Shaping a nanobody against a DUF721 domain-containing protein

The target, a DUF721 domain-containing protein from Comamonadaceae: MNAHTSRQHLPLSLQEAAQASPVLAHLSELSRESQARLLAIRPILPAVLHPAVLAGPIEGRNWCLIVKNNAAAAKIRQLLPAFETRLRSQGLPVDSIRIKVQSPAN

The starting binder, a nanobody: QVQLVESVGGLVQPGDSLRLSCAASGPTANIVYMAWFRQVPGKEREFVSHISSSGRTAYADSVEGRFTISRDSAKRTVYLQMNTLAPEDTAAYYCAAYNLGLVGGTFIPLPRSWGQGTLVTVSS

The predicted pose of the binder on its target:
Amino acid sequence: MNAHTSRQHLPLSLQEAAQASPVLAHLSELSRESQARLLAIRPILPAVLHPAVLAGPIEGRNWCLIVKNNAAAAKIRQLLPAFETRLRSQGLPVDSIRIKVQSPAN
Amino acid sequence: QVQLVESVGGLVQPGDSLRLSCAASGPTANIVYMAWFRQVPGKEREFVSHISSSGRTAYADSVEGRFTISRDSAKRTVYLQMNTLAPEDTAAYYCAAYNLGLVGGTFIPLPRSWGQGTLVTVSS
């Protein structure tokens, strides 16, 4: 979040432009890394749960899996050991998978 | 298609070091990970190490502390530094690249690209 900026009215320095560009590239790369993991476990995720699961952030050696409701989260918790084994065999190991349940709709 | 070309392996003695490299060419912009796997004949390929496009690394337990993955600044060549080699490290080593495709706004996995493999033999 950097919304207040007067960047539209002043030219960015070459240094500022380069720094902003690498930050955006880094965030896009982490999103792809998370998606790679979700796609790797999808073959062992029951099809009924596919709509309830989203790829979440990666922080360090941990991966967050966003789940839409508590019922789905309970089922997914039982699958985490299988997911971790699958990720290791696919070359995408993680130390842990953390489940975050989405807030109810507003 | 991404093409991967591995360096020549070698025959070494226990305790020696060896460095492998893997150069990627072709459409490399969407590579998410470059990885090393290894395979003993008659067994499944097993994960050794990977490095992500953001520079994040991971290792199999059996090599952590002994092997180091790195890449050049252009992110097209990855290296595997293998220290303190043991007979158990004897295998064909394969470089792999993971790409994601984008279809209808949704990411899909593409088939992994694989190198030809290179033999590393550690014998007493």
């Amino acid at each position: 979040m950097n919304a207040h900026t007067s960047r539209q009215h002043l030219p960015l320095s070459l240094q500022e432009a380069a720094q902003a560009s690498p930050v955006l590239a880094h965030l896009s790369e982490l999103s792809r890394e998370s998606q790679a993991r979700l796609l790797a476990i999808r073959p062992i995720l029951p099809a009924v749960l596919h709509p309830a699961v989203l790829a979440g952030p990666i922080e360090g050696r941990n991966w967050c899996l966003i789940v839409k409701n508590n019922a789905a989260a309970a089922k997914i918790r039982q699958l985490l050991p299988a997911f971790e084994t699958r990720l290791r065999s696919q070359g995408l190991p993680v130390d842990s998978i953390r489940i975050k349940v989405q807030s109810p709709a507003n | 298609q991404v093409q991967l070309v591995e360096s020549v392996g070698g025959l070494v003695q226990p305790g020696d070091s060896l460095r492998l490299s893997c150069a990627a060419s072709g459409p490399t912009a969407n590579i998410v990970y470059m990885a090393w796997f290894r395979q003993v004949p008659g067994k499944e390929r097993e994960f050794v190490s990977h490095i992500s496009s953001s520079g994040r690394t991971a290792y199999a337990d059996s090599v952590e502390g002994r092997f180091t993955i790195s890449r050049d600044s252009a992110k097209r060549t990855v290296y595997l530094q293998m220290n303190t080699l043991a007979p158990e490290d004897t295998a064909a080593y394969y470089c792999a690249a993971y790409n994601l495709g984008l279809v209808g706004g949704t990411f899909i996995p593409l088939p992994r690209s694989w190198g030809q493999g290179t033999l590393v033999t550690v014998s007493s």

The site spans a helical stretch of the target from His26 to Ala40, a patch around Gly60, and Arg88 to Pro93, where a helix gives way to a loop. It mixes charges (Glu29, Arg32, Glu33, Arg37) with nonpolar surface (Ala36, Leu39, Leu92). Numbering runs sequentially along each chain, not by an antibody scheme. Every structure and binding change here is computed from predicted interfaces, not measured. Each trial mutates the best binder so far, called the parent.

1. Q: With phenylalanine in place of Tyr33, proline in place of Phe107, glycine in place of Pro109 and isoleucine in place of Arg112, is this a better binder? A: No, it is predicted to be far poorer, with no reliable pose. In the parent, Tyr33 and Arg112 hydrogen-bond to target Arg37 and Gln90, while Phe107 and Pro109 lie against the target's helix. Neither bonding group survives, but we cannot assign blame among these mutations.

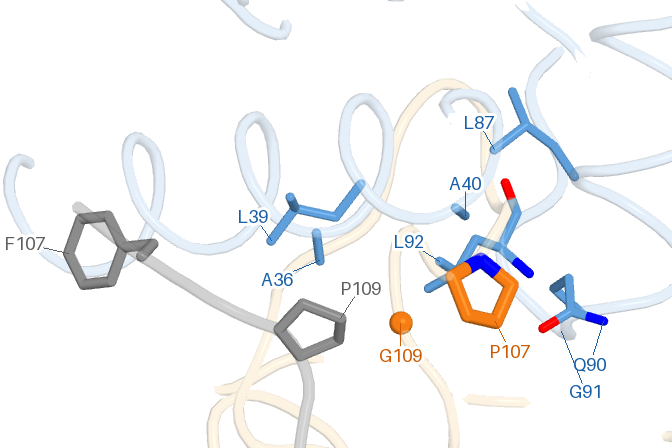
Pro107 and Gly109 on the parent's pose near target Leu39, with old side chains gray, new ones orange and target residues blue. Only one of the repeated predictions is pictured each time, with dashes for its possible hydrogen bonds; the description keeps to bonds found in a majority of the models.

2. Q: Do proline in place of Val32 and methionine in place of Ile108 make the binder stick better? A: No, predicted binding is much worse, and no convincing complex emerges. Val32 in CDR1 rests on target Arg32 and Glu33, whereas Ile108 only grazes target Leu39. Proline may distort CDR1, though it is not tested alone.

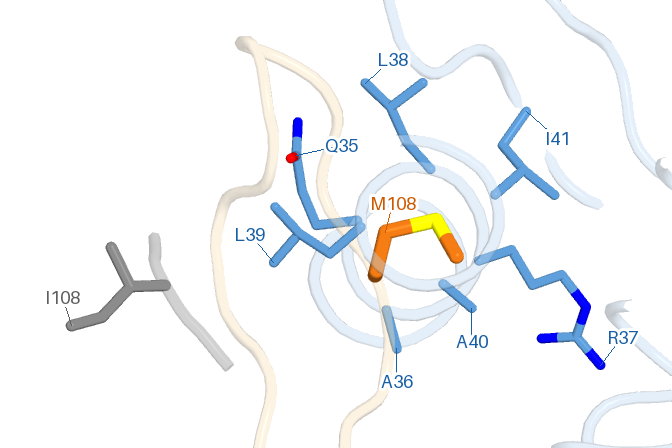
Met108 on the parent's pose near target Gln35 and Leu39.

3. Q: Take asparagine in place of Ser52, tyrosine in place of Ser54, valine in place of Arg56 and methionine in place of Pro109: weaker or stronger? A: Much weaker, the model predicts, and the pose is uncertain. In the parent's CDR2, both serines hydrogen-bond to target Glu33 and Arg56 forms a salt bridge with it. Disturbing them together plausibly leaves that carboxylate short of partners.

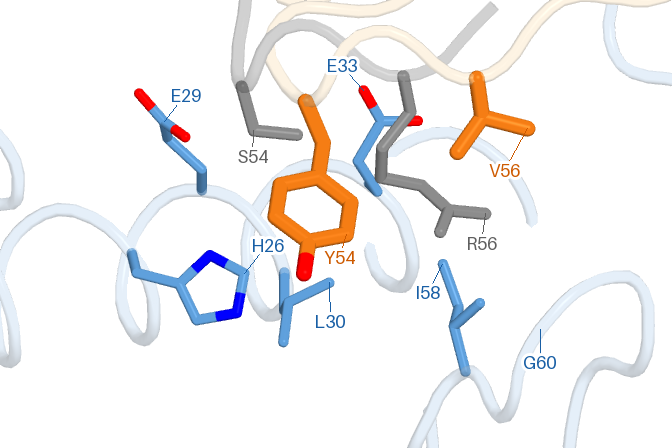
Tyr54 and Val56 near target Leu30, Glu33 and Gly60.

4. Q: Is tryptophan in place of Tyr33 predicted to be better? A: No, far worse, with no dependable placement. Tyr33 sits against target Glu33 and Leu92 and hydrogen-bonds to target Arg37. This mutation stands alone, so the position matters; the double ring is probably too bulky for the space.

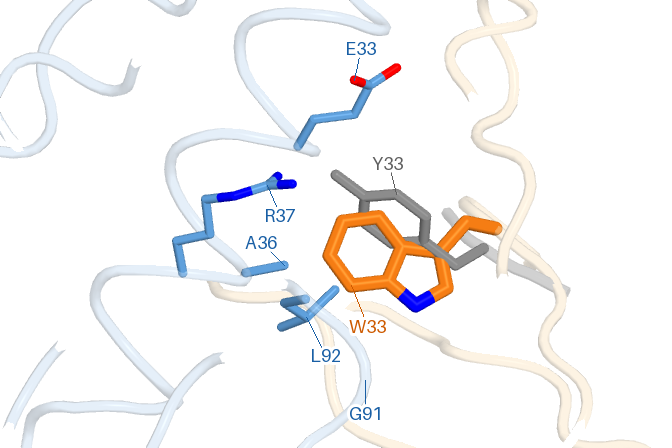
Trp33 on the parent's pose among target Glu33, Arg37 and Leu92.

5. Q: Do we get a better binder with tyrosine in place of Ser53, Leu100 and Arg112, and histidine in place of Ser54? A: No, a far poorer one is predicted, with no settled pose. The parent's serines meet target Glu29 and Glu33, Leu100 fits against target Arg32, Gln35 and Ala36, and Arg112 bonds to target Gln90. So many new rings may crowd the helix.

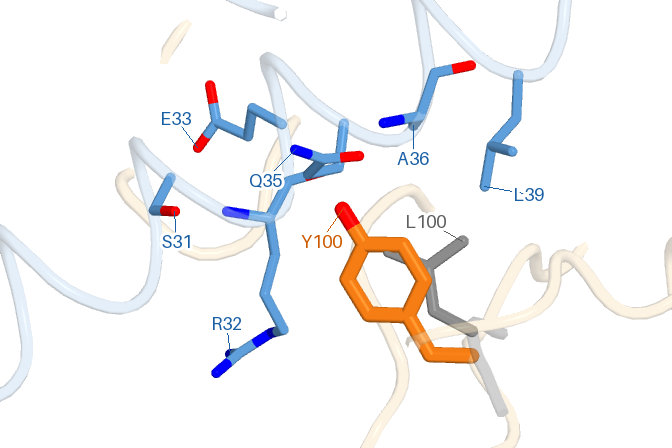
Tyr100 on the parent's pose near target Arg32, Gln35 and Ala36.

6. Q: Does binding improve with isoleucine in place of Val32 and Leu100, tyrosine in place of Ser52, and arginine in place of Pro109? A: No, computed binding falls sharply, and the complex is uncertain. Ser52 loses the small hydroxyl side chain that meets target Glu33, and a charge replaces the proline touching target Leu39. Either could hurt, as could reshaping the side chains against target Arg32.

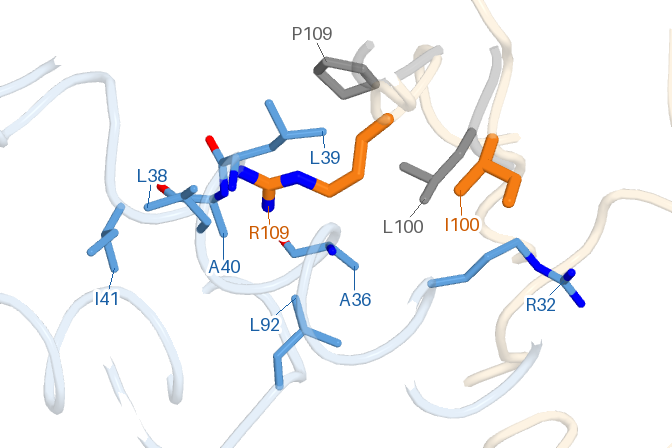
Ile100 and Arg109 on the parent's pose near target Ala36 and Leu39.

7. Q: Would tryptophan in place of Arg112 bind weaker or stronger? A: Stronger, by prediction, and this becomes the parent. The arginine's hydrogen bond to target Gln90 gives way to a glancing touch, which hardly explains the gain. Elsewhere, binder Tyr33 and Ser53 gain hydrogen bonds to target Glu33 and Glu29, and binder Glu64 forms a salt bridge with target Arg61. Binder Ser52 and Ser54 lose their bonds to target Glu33, and His50 leaves target Leu92. The benefit may come from this resettling.

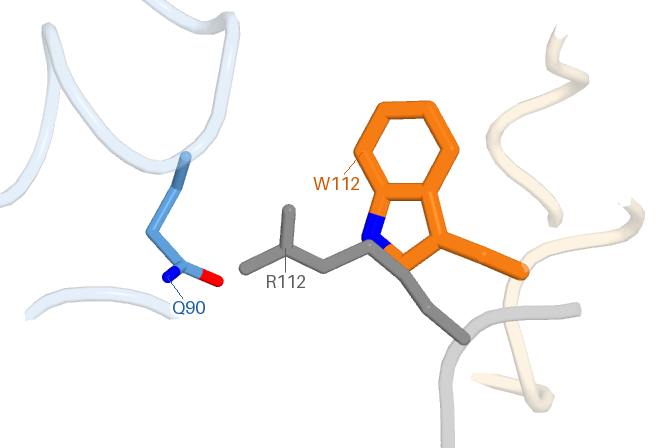
Trp112 beside target Gln90.

8. Q: Are asparagine in place of Tyr33 and phenylalanine in place of Leu100 predicted to be better? A: No, far worse, without a trustworthy pose. Tyr33 now hydrogen-bonds to target Glu33 and Arg37 while covering target Leu92, a span asparagine probably cannot manage. Phenylalanine may also fit poorly where Leu100 meets target Arg32.

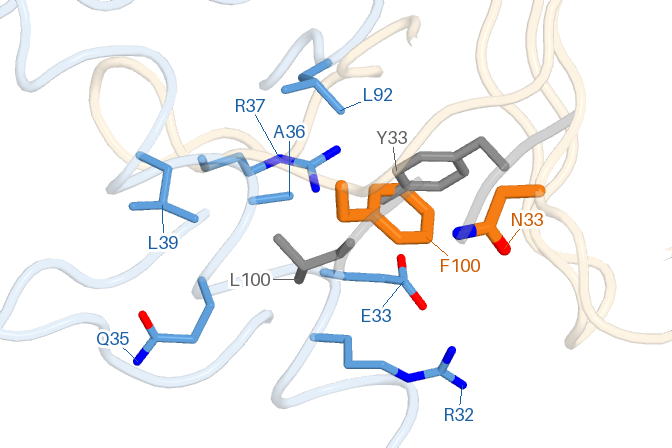
Asn33 and Phe100 on the parent's pose near target Arg32, Glu33 and Leu92.

9. Q: Does tyrosine in place of Phe107 give a better binder? A: No, they are predicted to be on par, so the parent stays. Either ring lies against target Arg32 and Gln35, and the added hydroxyl finds no bonding partner on the target.

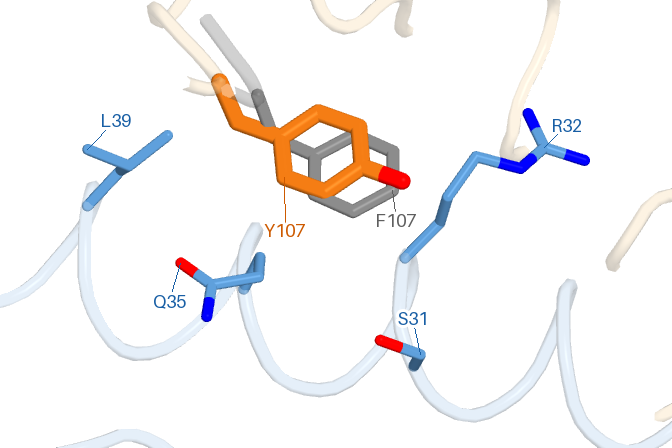
Tyr107 beside target Arg32 and Gln35.

10. Q: Do proline in place of Phe107 and glycine in place of Pro109 help the binder stick? A: Yes, predicted binding improves, and both are carried forward. Position 107 trades target Arg32 and Gln35 for Leu39, which Pro109 used to touch; Gly109 makes no lasting contact. Moving the rigid proline and adding a flexible glycine may let CDR3 sit better, but the credit belongs to the pair. Both were in trial 1, so their company evidently matters.

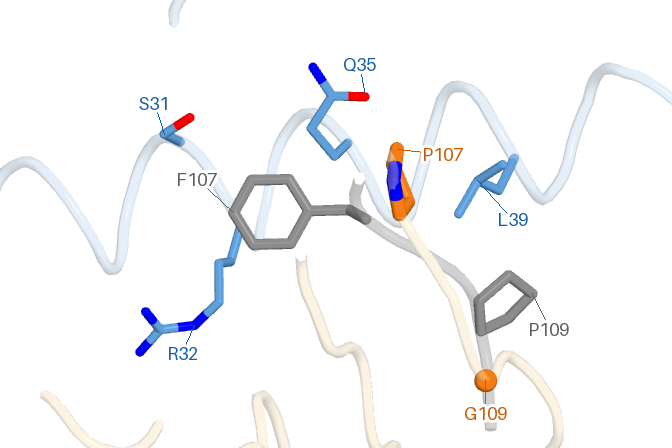
Pro107 and Gly109 near target Gln35 and Leu39.

11. Q: Consider alanine in place of Val32, leucine in place of Tyr33, phenylalanine in place of Pro107 and proline in place of Leu110: weaker or stronger? A: Much weaker, in the model. Ala32 keeps target Arg32 but loses Glu33. Leu33 keeps target Leu92 but loses Glu33 and Arg37. Phe107 touches target Gln35 instead of Leu39, and position 110 still has no stable contact. Small gains, including a bond from binder Ser54 to target Glu33, apparently cannot offset the thinner CDR1 contact.

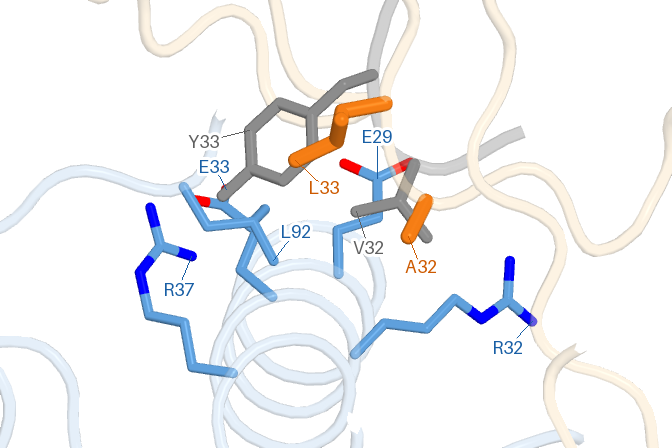
Ala32 and Leu33 near target Arg32, Glu33 and Leu92.

12. Q: With threonine in place of Tyr33, arginine in place of His50 and Leu100, and tyrosine in place of Leu110, is the prediction better? A: No, it is far worse, and no firm pose appears. The ring at 33 goes, along with the histidine that bonds to the backbone of target Gly91. Arg100 also puts positive charge where leucine meets target Arg32, so repulsion may contribute.

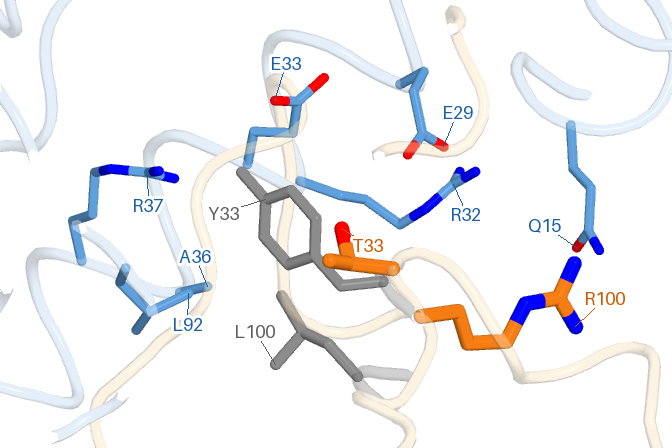
Thr33 and Arg100 on the parent's pose near target Arg32, Ala36 and Arg37.

13. Q: Is the binder better with glutamate in place of Tyr33, aspartate in place of Ser52, threonine in place of Ser54 and isoleucine in place of Leu110? A: No, it is predicted to be far poorer, with no credible placement. The serines only brush the target here, and Leu110 has no regular partner. Likelier causes are the lost ring and the new acids facing target Glu29 and Glu33.

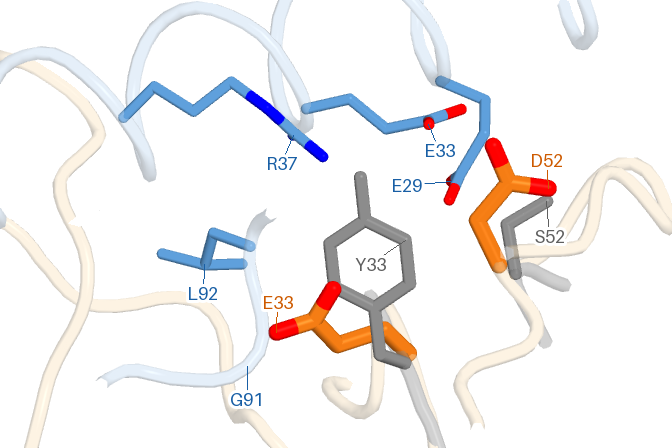
Glu33 and Asp52 of the binder on the parent's pose near target Glu29, Glu33 and Arg37.

14. Q: Does lysine in place of Val32 improve binding? A: No, modelled binding is much worse, and the pose becomes unreliable. Valine lies snugly against target Arg32 and Glu33. Lysine might seem a partner for the glutamate, but its length and its charge beside the arginine probably count against it.

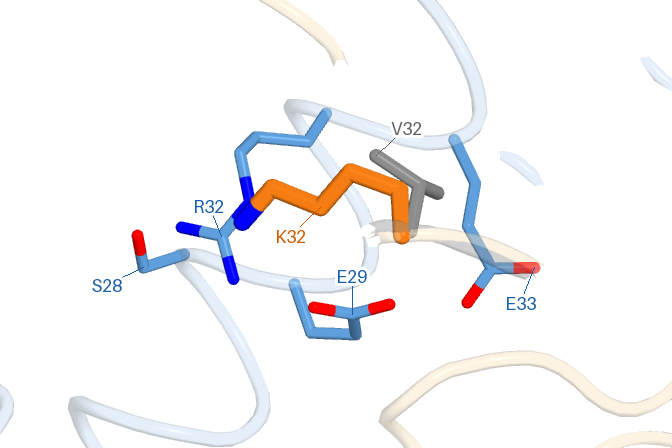
Lys32 on the parent's pose near target Glu29, Arg32 and Glu33.

15. Q: Try tryptophan in place of Tyr33, glutamate in place of Arg56, proline in place of Leu102 and phenylalanine in place of Leu110: weaker or stronger? A: Much weaker is the prediction, and the binder docks differently. Trp33 abandons the tyrosine's partners for target Leu27, Ser31 and Pro57. Arg56 had engaged target Leu30, Glu33 and Gly60; Glu56 instead sits by the like-charged target Glu59. Positions 102 and 110 have no consistent contact either way, which suggests the trouble lies at 33 or 56.

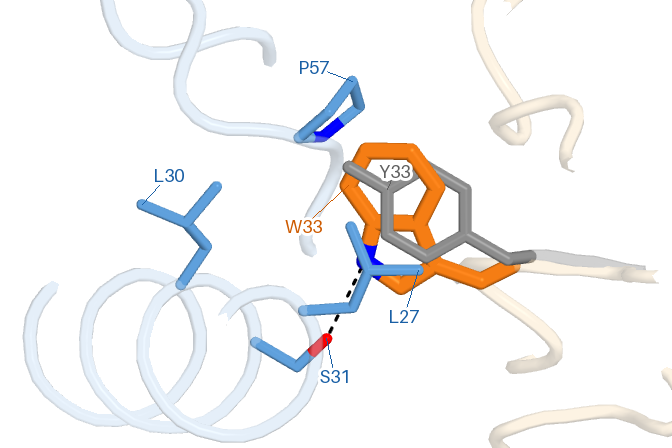
Trp33 near target Leu27, Ser31 and Pro57, with the parent superimposed.

16. Q: Are phenylalanine in place of Tyr33, glycine in place of Ser52, glutamate in place of Pro111 and arginine in place of Trp112 predicted to be better? A: Yes, predicted better, and all are carried forward. Phe33 gives up the tyrosine's hydrogen bonds yet lies against target Glu33, Arg37 and Leu92, suggesting the ring matters more than its hydroxyl. Gly52 skims target Glu33, Glu111 has no steady partner, and Arg112 bonds to the backbone of target Gln90, as the parent's tryptophan does. Binder Asn30, His50 and Ser53 gain contacts, while Arg56 loses its salt bridge and Tyr98 leaves target Ala36. No single mutation can claim the gain.

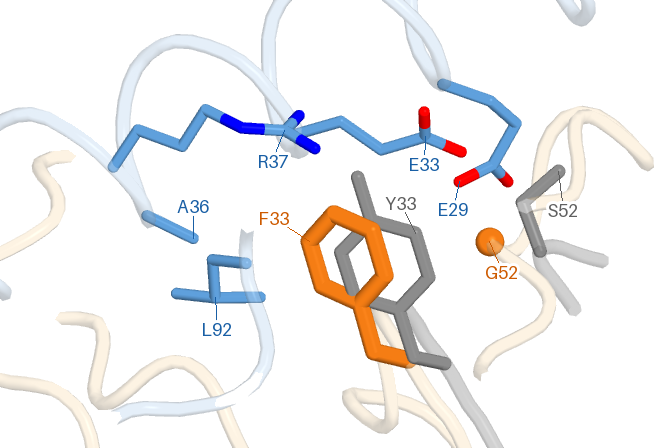
Phe33 and Gly52 near target Glu33, Arg37 and Leu92.

17. Q: Do aspartate in place of Ile31 and tryptophan in place of His50 make a better binder? A: No, a far poorer one is predicted. Either residue at 31 only brushes target Arg32. Trp50 touches target Arg37 and Pro93 but loses the histidine's bond to the Gly91 backbone and its contact with Leu92. Binder Asn30 and Leu110 also lose target Arg32 and Leu39, so the larger ring may be nudging the binder out of position.

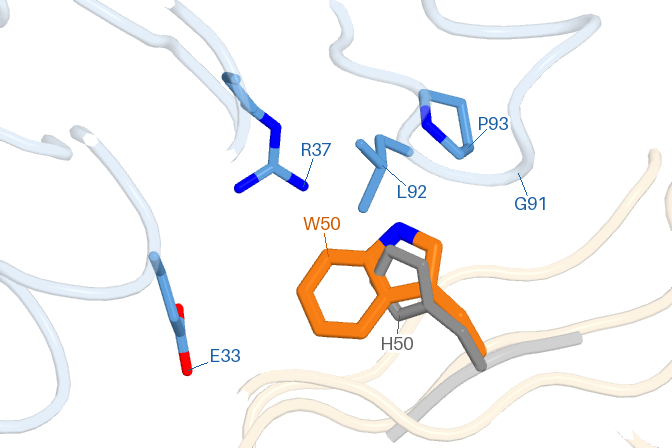
Trp50 near target Arg37, Gly91, Leu92 and Pro93.

The best design comes from trial 16: QVQLVESVGGLVQPGDSLRLSCAASGPTANIVFMAWFRQVPGKEREFVSHIGSSGRTAYADSVEGRFTISRDSAKRTVYLQMNTLAPEDTAAYYCAAYNLGLVGGTPIGLERSWGQGTLVTVSS

It differs from the start by Phe33, Gly52, Pro107, Gly109 and Glu111, and is predicted to bind far better, with a confidently modelled interface.

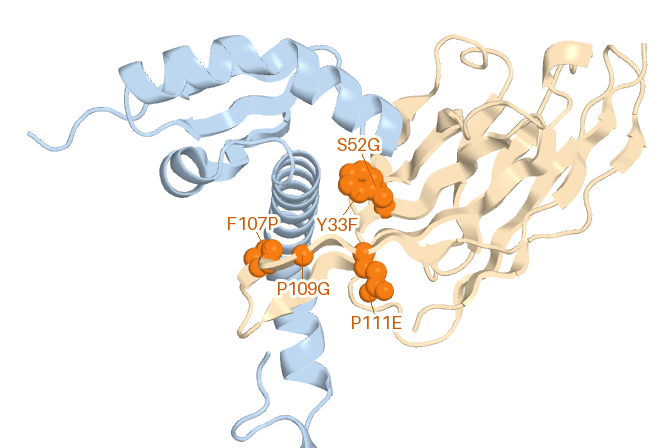
The final complex, with the target pale blue, the binder pale orange and side chains that differ from the start as orange spheres.

What does this target want? The predictions favor a single aromatic ring at binder position 33, against target Glu33, Arg37 and Leu92, and compact nonpolar side chains, Val32 and Leu100, against target Arg32. They favor a small, polar CDR2 tip, with Ser53 and Ser54 bonding to target Glu29 and Glu33, and Arg56 reaching the target Gly60 backbone. Binder His50, Tyr98 and Arg112 hydrogen-bond to the backbone of target Gln90 or Gly91, while framework Phe37 and Phe47 cover that loop; tryptophan also serves at 112. In CDR3, Pro107 with Gly109 is favored, and Leu110 ends up against target Ala36 and Leu39.

The clearest things to avoid are tryptophan at 33 and lysine at 32, each predicted to be damaging alone. Less certainly, since they come only in combinations, the predictions disfavor non-aromatic residues at 33, bulk at 50 and 52 to 54, acids in CDR2, and rings or charge at 100.